Mutating a nanobody against a KTSC domain-containing protein

The target was a KTSC domain-containing protein from Sphingomonadaceae, and the sequence used may represent one domain of it. The site was mostly helical, with loops at its edges. The binder was a nanobody of 116 residues, numbered sequentially along the chain, as was the target. All structures and binding effects here were computed, not measured in a laboratory.

Target sequence: MFDITSQAAIDTTAVHLKGRDGEFLYTTDGKPVQIVIYGPSSKQFSVIEARQTNRVLKRMNDNDGKHTAVAPEQRAAEQAEDLAELTVSFENLAYPPAGTLKGKELFQALYADSTLGFIPPQIIKAMKDWGNFKPGSTGN

Starting nanobody: QVQLQESGGGLVQPGGSLRLSCAASGDIFNIIIAGWYRQSPGKQRELVATIFNNGFTLHVYSVKGRFTISRENAKNAWYLQMNSLKPEDTGVYYCHALAIFEPSSWGQGTQVTVSS

The two are predicted to dock like this:
Amino acid sequence: MFDITSQAAIDTTAVHLKGRDGEFLYTTDGKPVQIVIYGPSSKQFSVIEARQTNRVLKRMNDNDGKHTAVAPEQRAAEQAEDLAELTVSFENLAYPPAGTLKGKELFQALYADSTLGFIPPQIIKAMKDWGNFKPGSTGN
Amino acid sequence: QVQLQESGGGLVQPGGSLRLSCAASGDIFNIIIAGWYRQSPGKQRELVATIFNNGFTLHVYSVKGRFTISRENAKNAWYLQMNSLKPEDTGVYYCHALAIFEPSSWGQGTQVTVSS
């Protein structure tokens, strides 16, 4: 008899970021550069699922039920907004271009920066993988 | 990525019925929207019906009462039951999926021809 509750997921995990060369990022004193995110079992994730569904419904309604292509810029902006809502914190990670922005505004600014376009795919891949959300997990 | 494969198209007389099937494979765990579109020659691809994760369905006015979308989660498949077919339903039917944070995925299309 296998107790299925041994497989229960937790809501958050830390993602150890890789740089543009594919190597893990560290501070000069050796701390991992991380983004902490909500995973698929979280309420926050279900809210974002609903939001992405509602955008499709709205576009269909606004275009008389016809397929609506989303411009790349609009897709990127919506992605940045959604990822910001799914971000708990930046750890050992600075983003000076955001100036004094904090919280979701800071997160959204980073995710919307096209020169850091290698970051959103890492976050998306990690948040879709249930295996990253194990009890006691601290990321990769 | 989600891969989609349609089946069930064909030639049918007006008033007849067809059942289209869409099988999904690949990264299927995060599909939030599943549906069917159609395209007649010279026209844009247009929505026919959509089914959402919560089971809610949407059918365009021209097919309400005649077409029914359904989803079978155990098989990662969804279906379009098409009854009372009319010549204007003729076209290539595409299954559609949207996974969270992904662009839309489309099948290759299956031809439906309604002619006397």

In the starting model, the binder's CDR3 placed F101 among target I48, D82, L83, L86, I124 and M127, with a backbone hydrogen bond to target Q52. Beside it, binder I100 lay against target F45 and E49, and binder E102 formed a salt bridge with target K128. CDR1 and CDR2 followed the target helix from E49 to L57, while framework residues met target M60, G65 and H67. This design was the initial running best, and a script chose the mutations.

The first candidate combined I32E, F52L, F101L and P103L, and its predicted affinity was roughly conserved. The pose shifted. Binder E32 and L52 only grazed the helix that their predecessors had rested on, and L101 reached less of the target pocket. In exchange, L103 settled against target R75 and Q79, and the backbone of L101 gained a hydrogen bond to target Q79. Gains and losses may have cancelled, and the starting design stayed.

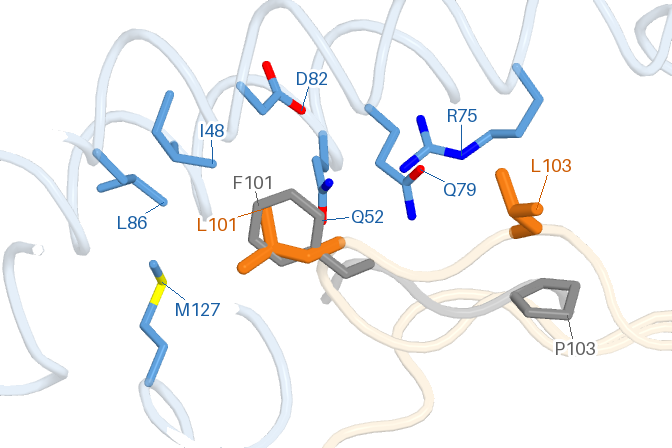
F101L and P103L near target I48, Q52, R75, Q79 and L86, with old side chains in gray, new ones in orange and target residues in blue. In every panel, a dashed line is a polar contact in that particular model; the text counts only contacts that most of the models share.

When I100L was introduced, the modelled complex was weaker. The leucine still touched target F45 and E49, kept the backbone hydrogen bond to target K128 and added target Q52. However, binder F101 lost target I48, and binder L47 lost its backbone hydrogen bond to target G65. Moving the branch point of the side chain may have disturbed how the nanobody sat. The mutation was dropped.

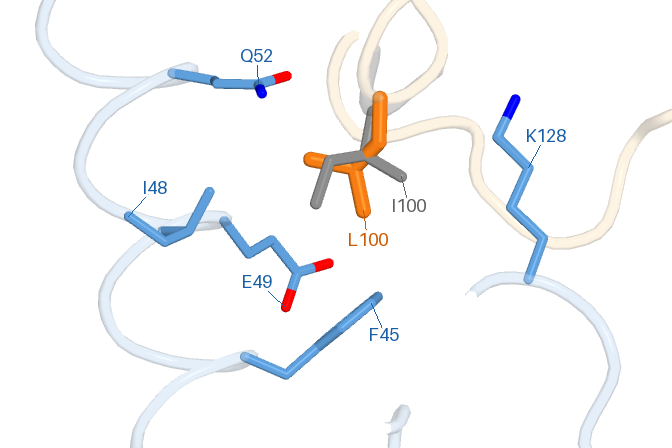
I100L beside target F45, I48, E49, Q52 and K128.

F101V sharply reduced predicted binding. The candidate could not be placed on the target with confidence, so there were no new contacts to read. Valine was probably too short to reach the hydrophobic side chains that had surrounded the ring, and it was discarded.

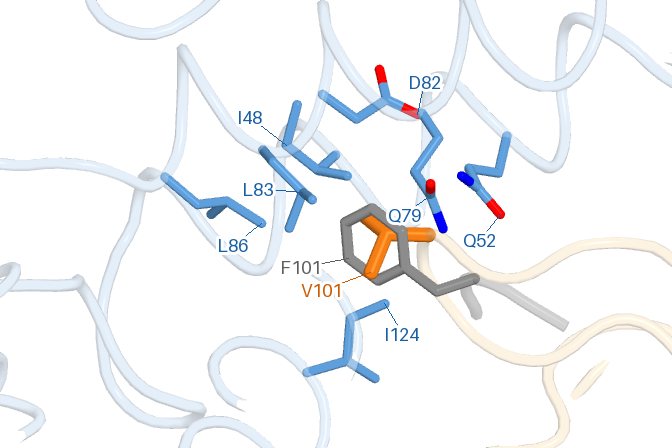
F101V with target I48, Q52, L83, L86 and I124.

Introduced into the running best, F101L produced little net change in computed binding. Leucine gave up target I48, D82 and M127 but held target L83, L86 and I124, along with the backbone hydrogen bond to target Q52. The pocket apparently did not require an aromatic ring, provided a nonpolar side chain reached far enough in. With no gain, F101 stayed.

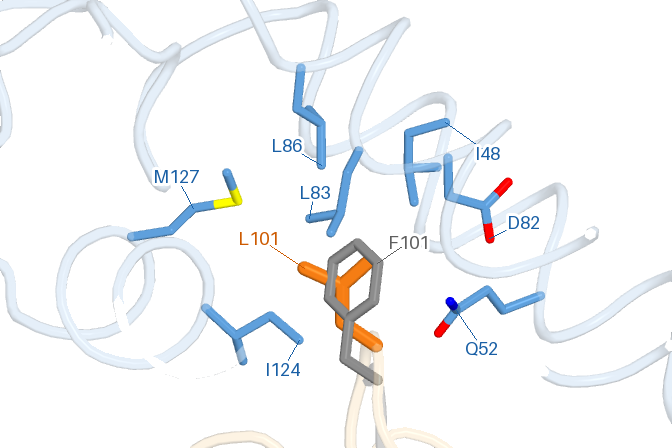
F101L among target I48, L83, L86, I124 and M127.

Together, I32L, L58Y, I100L and F101P gave a severely compromised predicted affinity. No reliable pose emerged. Proline is short and constrains the backbone, which made it a plausible culprit at position 101, but the mutations could not be judged separately here. The set was rejected.

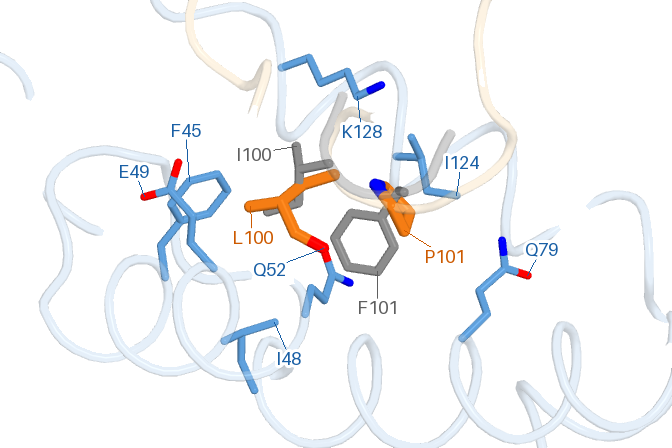
F101P and I100L near target F45, I48, E49, Q52 and I124.

With I32P, T50S, L98Y and F101N, the complex was predicted to be far weaker. Again the binding mode was unresolved. Binder T50 and L98 had made little or no contact, whereas I32 and F101 had both rested on the target. A polar amide in a largely hydrophobic pocket seemed a likely liability, though proline in CDR1 could also have contributed. None was kept.

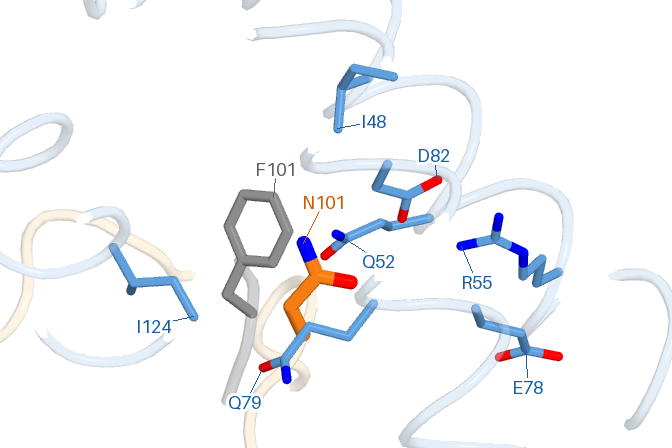
F101N, with the variant laid onto the earlier design's pose, near target I48, Q52, D82 and I124.

S104E boosted predicted binding. The serine had made no lasting contact, while the longer glutamate reached target H67 and formed a hydrogen bond. Elsewhere, binder F29 came to rest on target P40, F45 and K128, as binder N30 left that lysine. Both the polar link and the new position of CDR1 may have helped. This candidate became the running best.

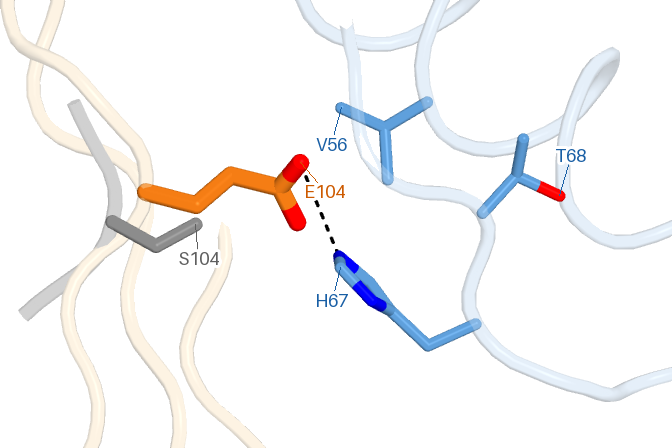
S104E near target V56, H67 and T68.

Introduced into the running best, I32L produced a large gain in predicted binding. The leucine kept target E49 but no longer leaned on target Q52, and binder E104 now packed against target V56 and H67. Those modest changes did not explain the size of the gain, although a better fit of CDR1 against the helix was possible. I32L was carried forward with S104E.

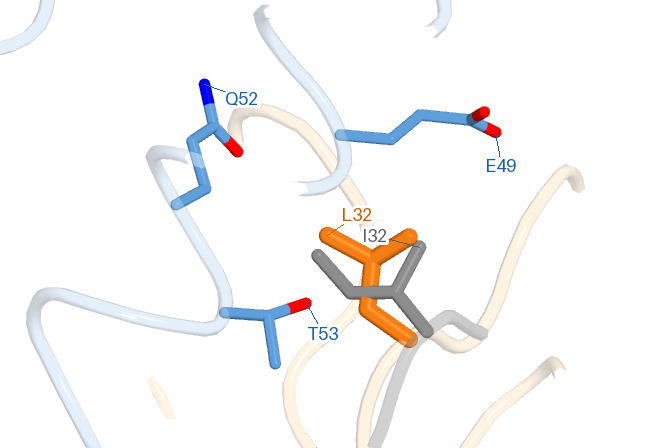
I32L beside target E49, Q52 and T53.

The combination of F29M, F52M, N53D and F101I left the computed affinity badly compromised. Binder M29 kept the contacts of the ring it replaced, but M52 lost target T53, and I101 lost target I48 and D82. Binder D53 put a negative charge where asparagine had brushed target E49, which may have been repulsive. The hydrogen bonds from binder I100 to target K128 and from binder E104 to target H67 also disappeared. No single cause could be assigned, and the running best stood.

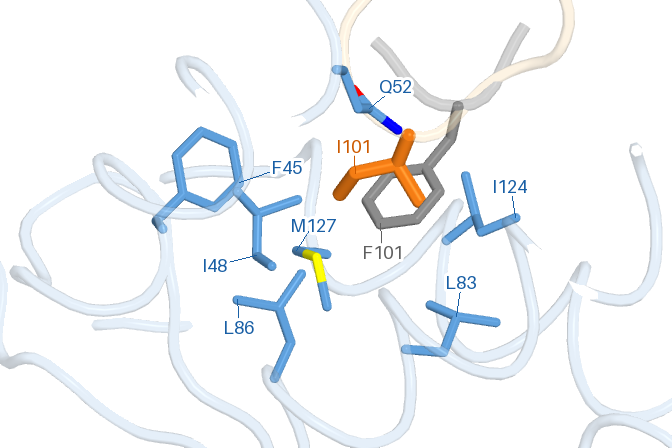
F101I among target I48, L83, L86, I124 and M127.

When L32F, F52N, I100L and E102F were introduced, the predicted complex was much weaker. There was no trustworthy pose to inspect. The set replaced the favorable leucine at 32 with a bulkier ring, removed the ring at 52 and the charge at 102, and repeated a mutation that had already done poorly alone. It was set aside.

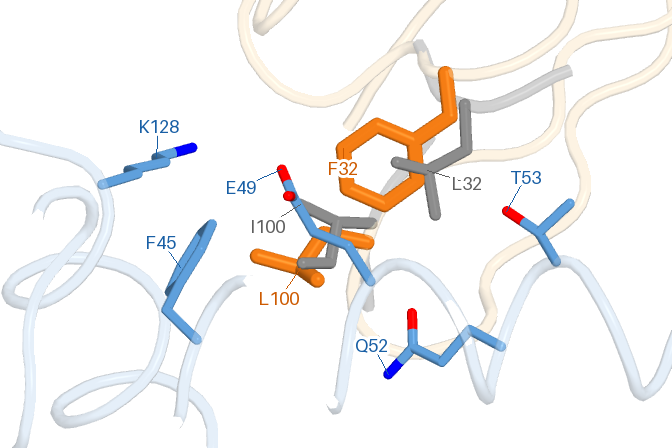
I100L and L32F near target F45, E49, Q52, T53 and K128.

E102Q alone did not appreciably alter predicted binding. The salt bridge with target K128 gave way to a glancing contact, and binder E104 stopped packing against target H67. The ion pair apparently contributed little, as is common when charges are exposed to water. The running best kept E102.

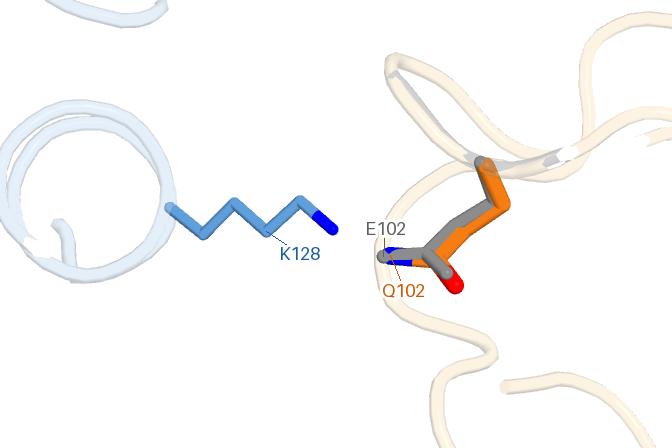
E102Q beside target K128.

F56L produced essentially no change in computed binding. Neither phenylalanine nor leucine at this CDR2 position held a consistent contact with the target, so the swap presumably had little to disturb. F56 was retained.

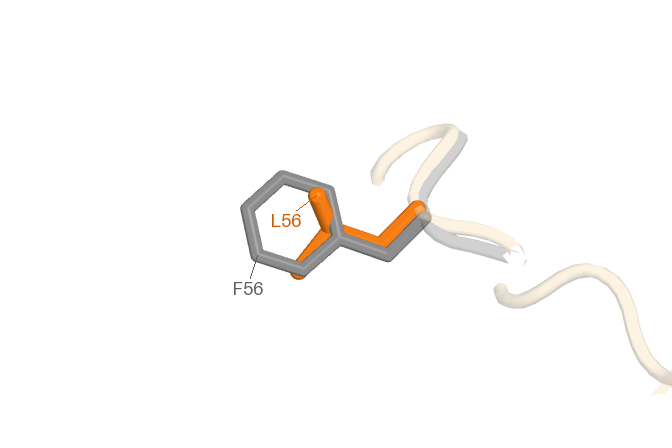
F56L, with no target residue close enough to be drawn.

Introduced into the binder, F101Y gave a greatly diminished predicted affinity. No dependable pose was found, although the mutation added only a hydroxyl. The pocket formed by target L83, L86, I124 and their neighbors probably offered that group neither room nor a hydrogen-bonding partner. The tyrosine was rejected.

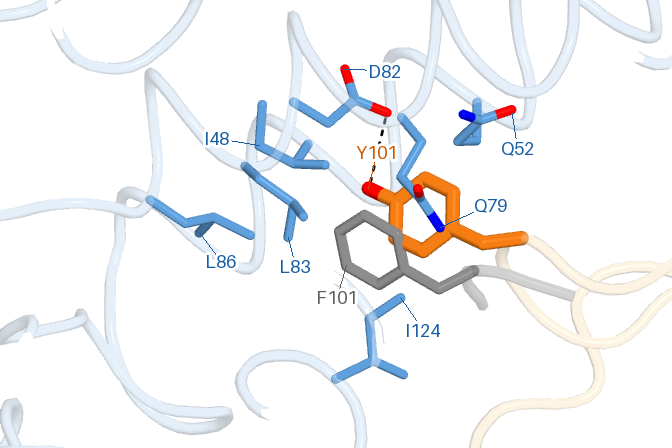
F101Y with target I48, Q52, L83, L86 and I124.

With F29Y, F52W, L98T and F101L, the modelled complex was far weaker. Binder Y29 left the patch at target P40, F45 and K128, and T98 lost target Q52. Binder W52 touched the same residues as before, and L101 stayed in the pocket but lost target I48 and M127. The backbone hydrogen bond from binder I100 to target K128 also went. Since F101L alone had been tolerated in the starting design, the other mutations or their combination seemed the likelier cause. The running best was unchanged.

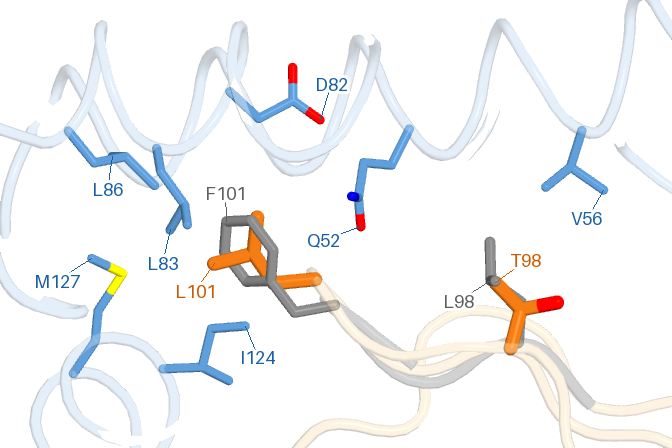
F101L and L98T near target Q52, V56, L83, L86 and I124.

F29Q left predicted binding about where it was. Glutamine abandoned target P40 and F45 and only skimmed target K128, while binder D27 lost a salt bridge to that lysine. The ring's contacts therefore seemed dispensable, which also weakened the idea that they had driven the gain from S104E. F29 stayed.

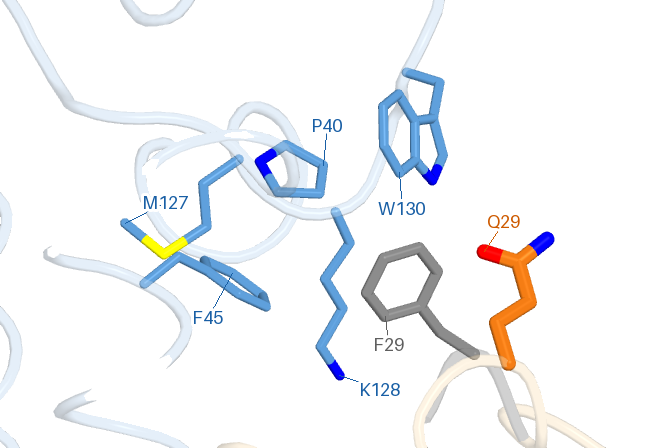
F29Q near target P40, F45, K128 and W130.

I33K produced a large loss in predicted binding. Isoleucine had sat on target T53 and V56, whereas lysine left T53 and extended toward target M60. Binder L32 moved from target E49 to Q52, and the framework lost its contact with target K66 and its backbone hydrogen bond to target G65. A long, charged side chain probably suited this mostly nonpolar helix face poorly, and it was not adopted.

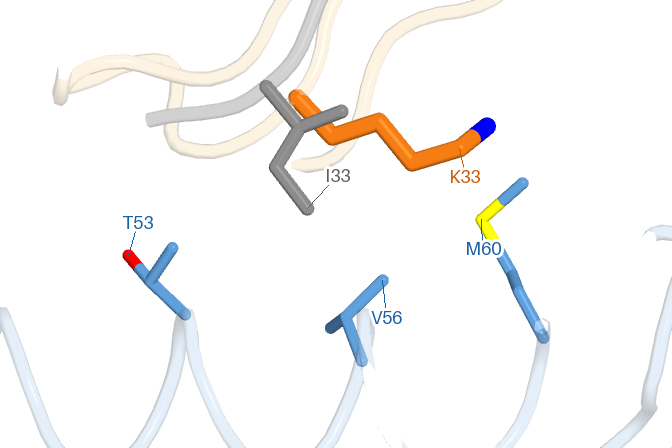
I33K against target T53, V56 and M60.

Introduced together, N30G, F52T, L98K and E102Q improved the predicted affinity. Binder K98 formed a hydrogen bond with target Q52, which leucine had merely touched, and also lay against target V56. The smaller T52 kept target T53 but released L57, which binder I33 picked up, and the framework gained contacts with target M60 and G65. Binder G30 gave up a hydrogen bond to target E49, and Q102 gave up the salt bridge. The hydrogen bonds from binder I100 to target K128 and from binder E104 to target H67 were lost too. E102Q had been neutral alone, so the gain probably involved the others, but none could be credited individually. All were carried forward.

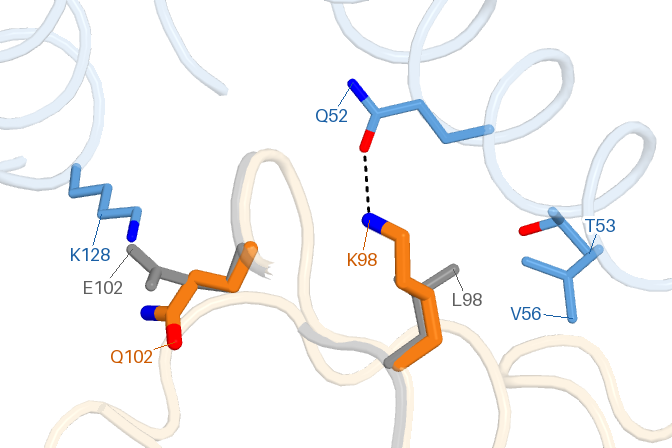
L98K and E102Q near target Q52, T53, V56 and K128.

That candidate was the best overall, carrying N30G, I32L, F52T, L98K, E102Q and S104E. It had a confidently modelled interface and was predicted to bind far better than the start.

Final nanobody: QVQLQESGGGLVQPGGSLRLSCAASGDIFGILIAGWYRQSPGKQRELVATITNNGFTLHVYSVKGRFTISRENAKNAWYLQMNSLKPEDTGVYYCHAKAIFQPESWGQGTQVTVSS

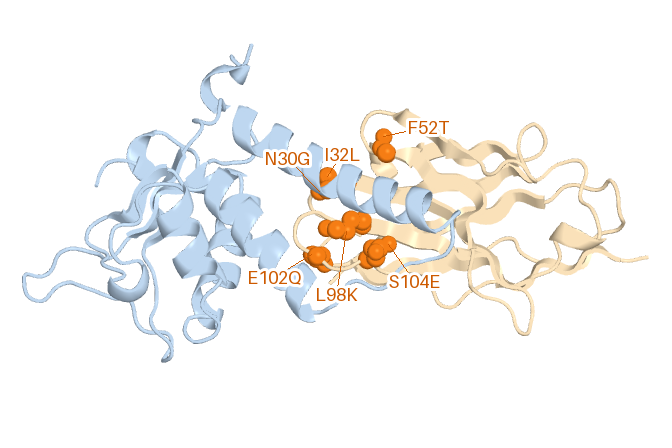
The final complex, with the target in pale blue, the binder in pale orange and side chains that differ from the start as orange spheres.

For this target, the predictions favored a nonpolar side chain at binder position 101 that reached well into the pocket around target L83, L86 and I124. Phenylalanine served, and leucine did about as well in the starting design. Along the neighboring helix they favored isoleucine at binder 100 against target F45 and E49, leucine at 32 against target E49, and isoleucine at 33 against target T53, V56 and L57. Framework Y37, L47 and W106 covered the region of target M60, G65 and H67, though they were never varied.

Glutamate was preferred to serine at binder 104, even though its hydrogen bond did not persist. Lysine at 98, threonine at 52 and glycine at 30 were favored only as part of a group. Binder positions 29, 56 and 102 each tolerated the single substitution tried. The clearest things to avoid, by these predictions, were valine or tyrosine at 101 and lysine at 33, with a smaller penalty for leucine at 100.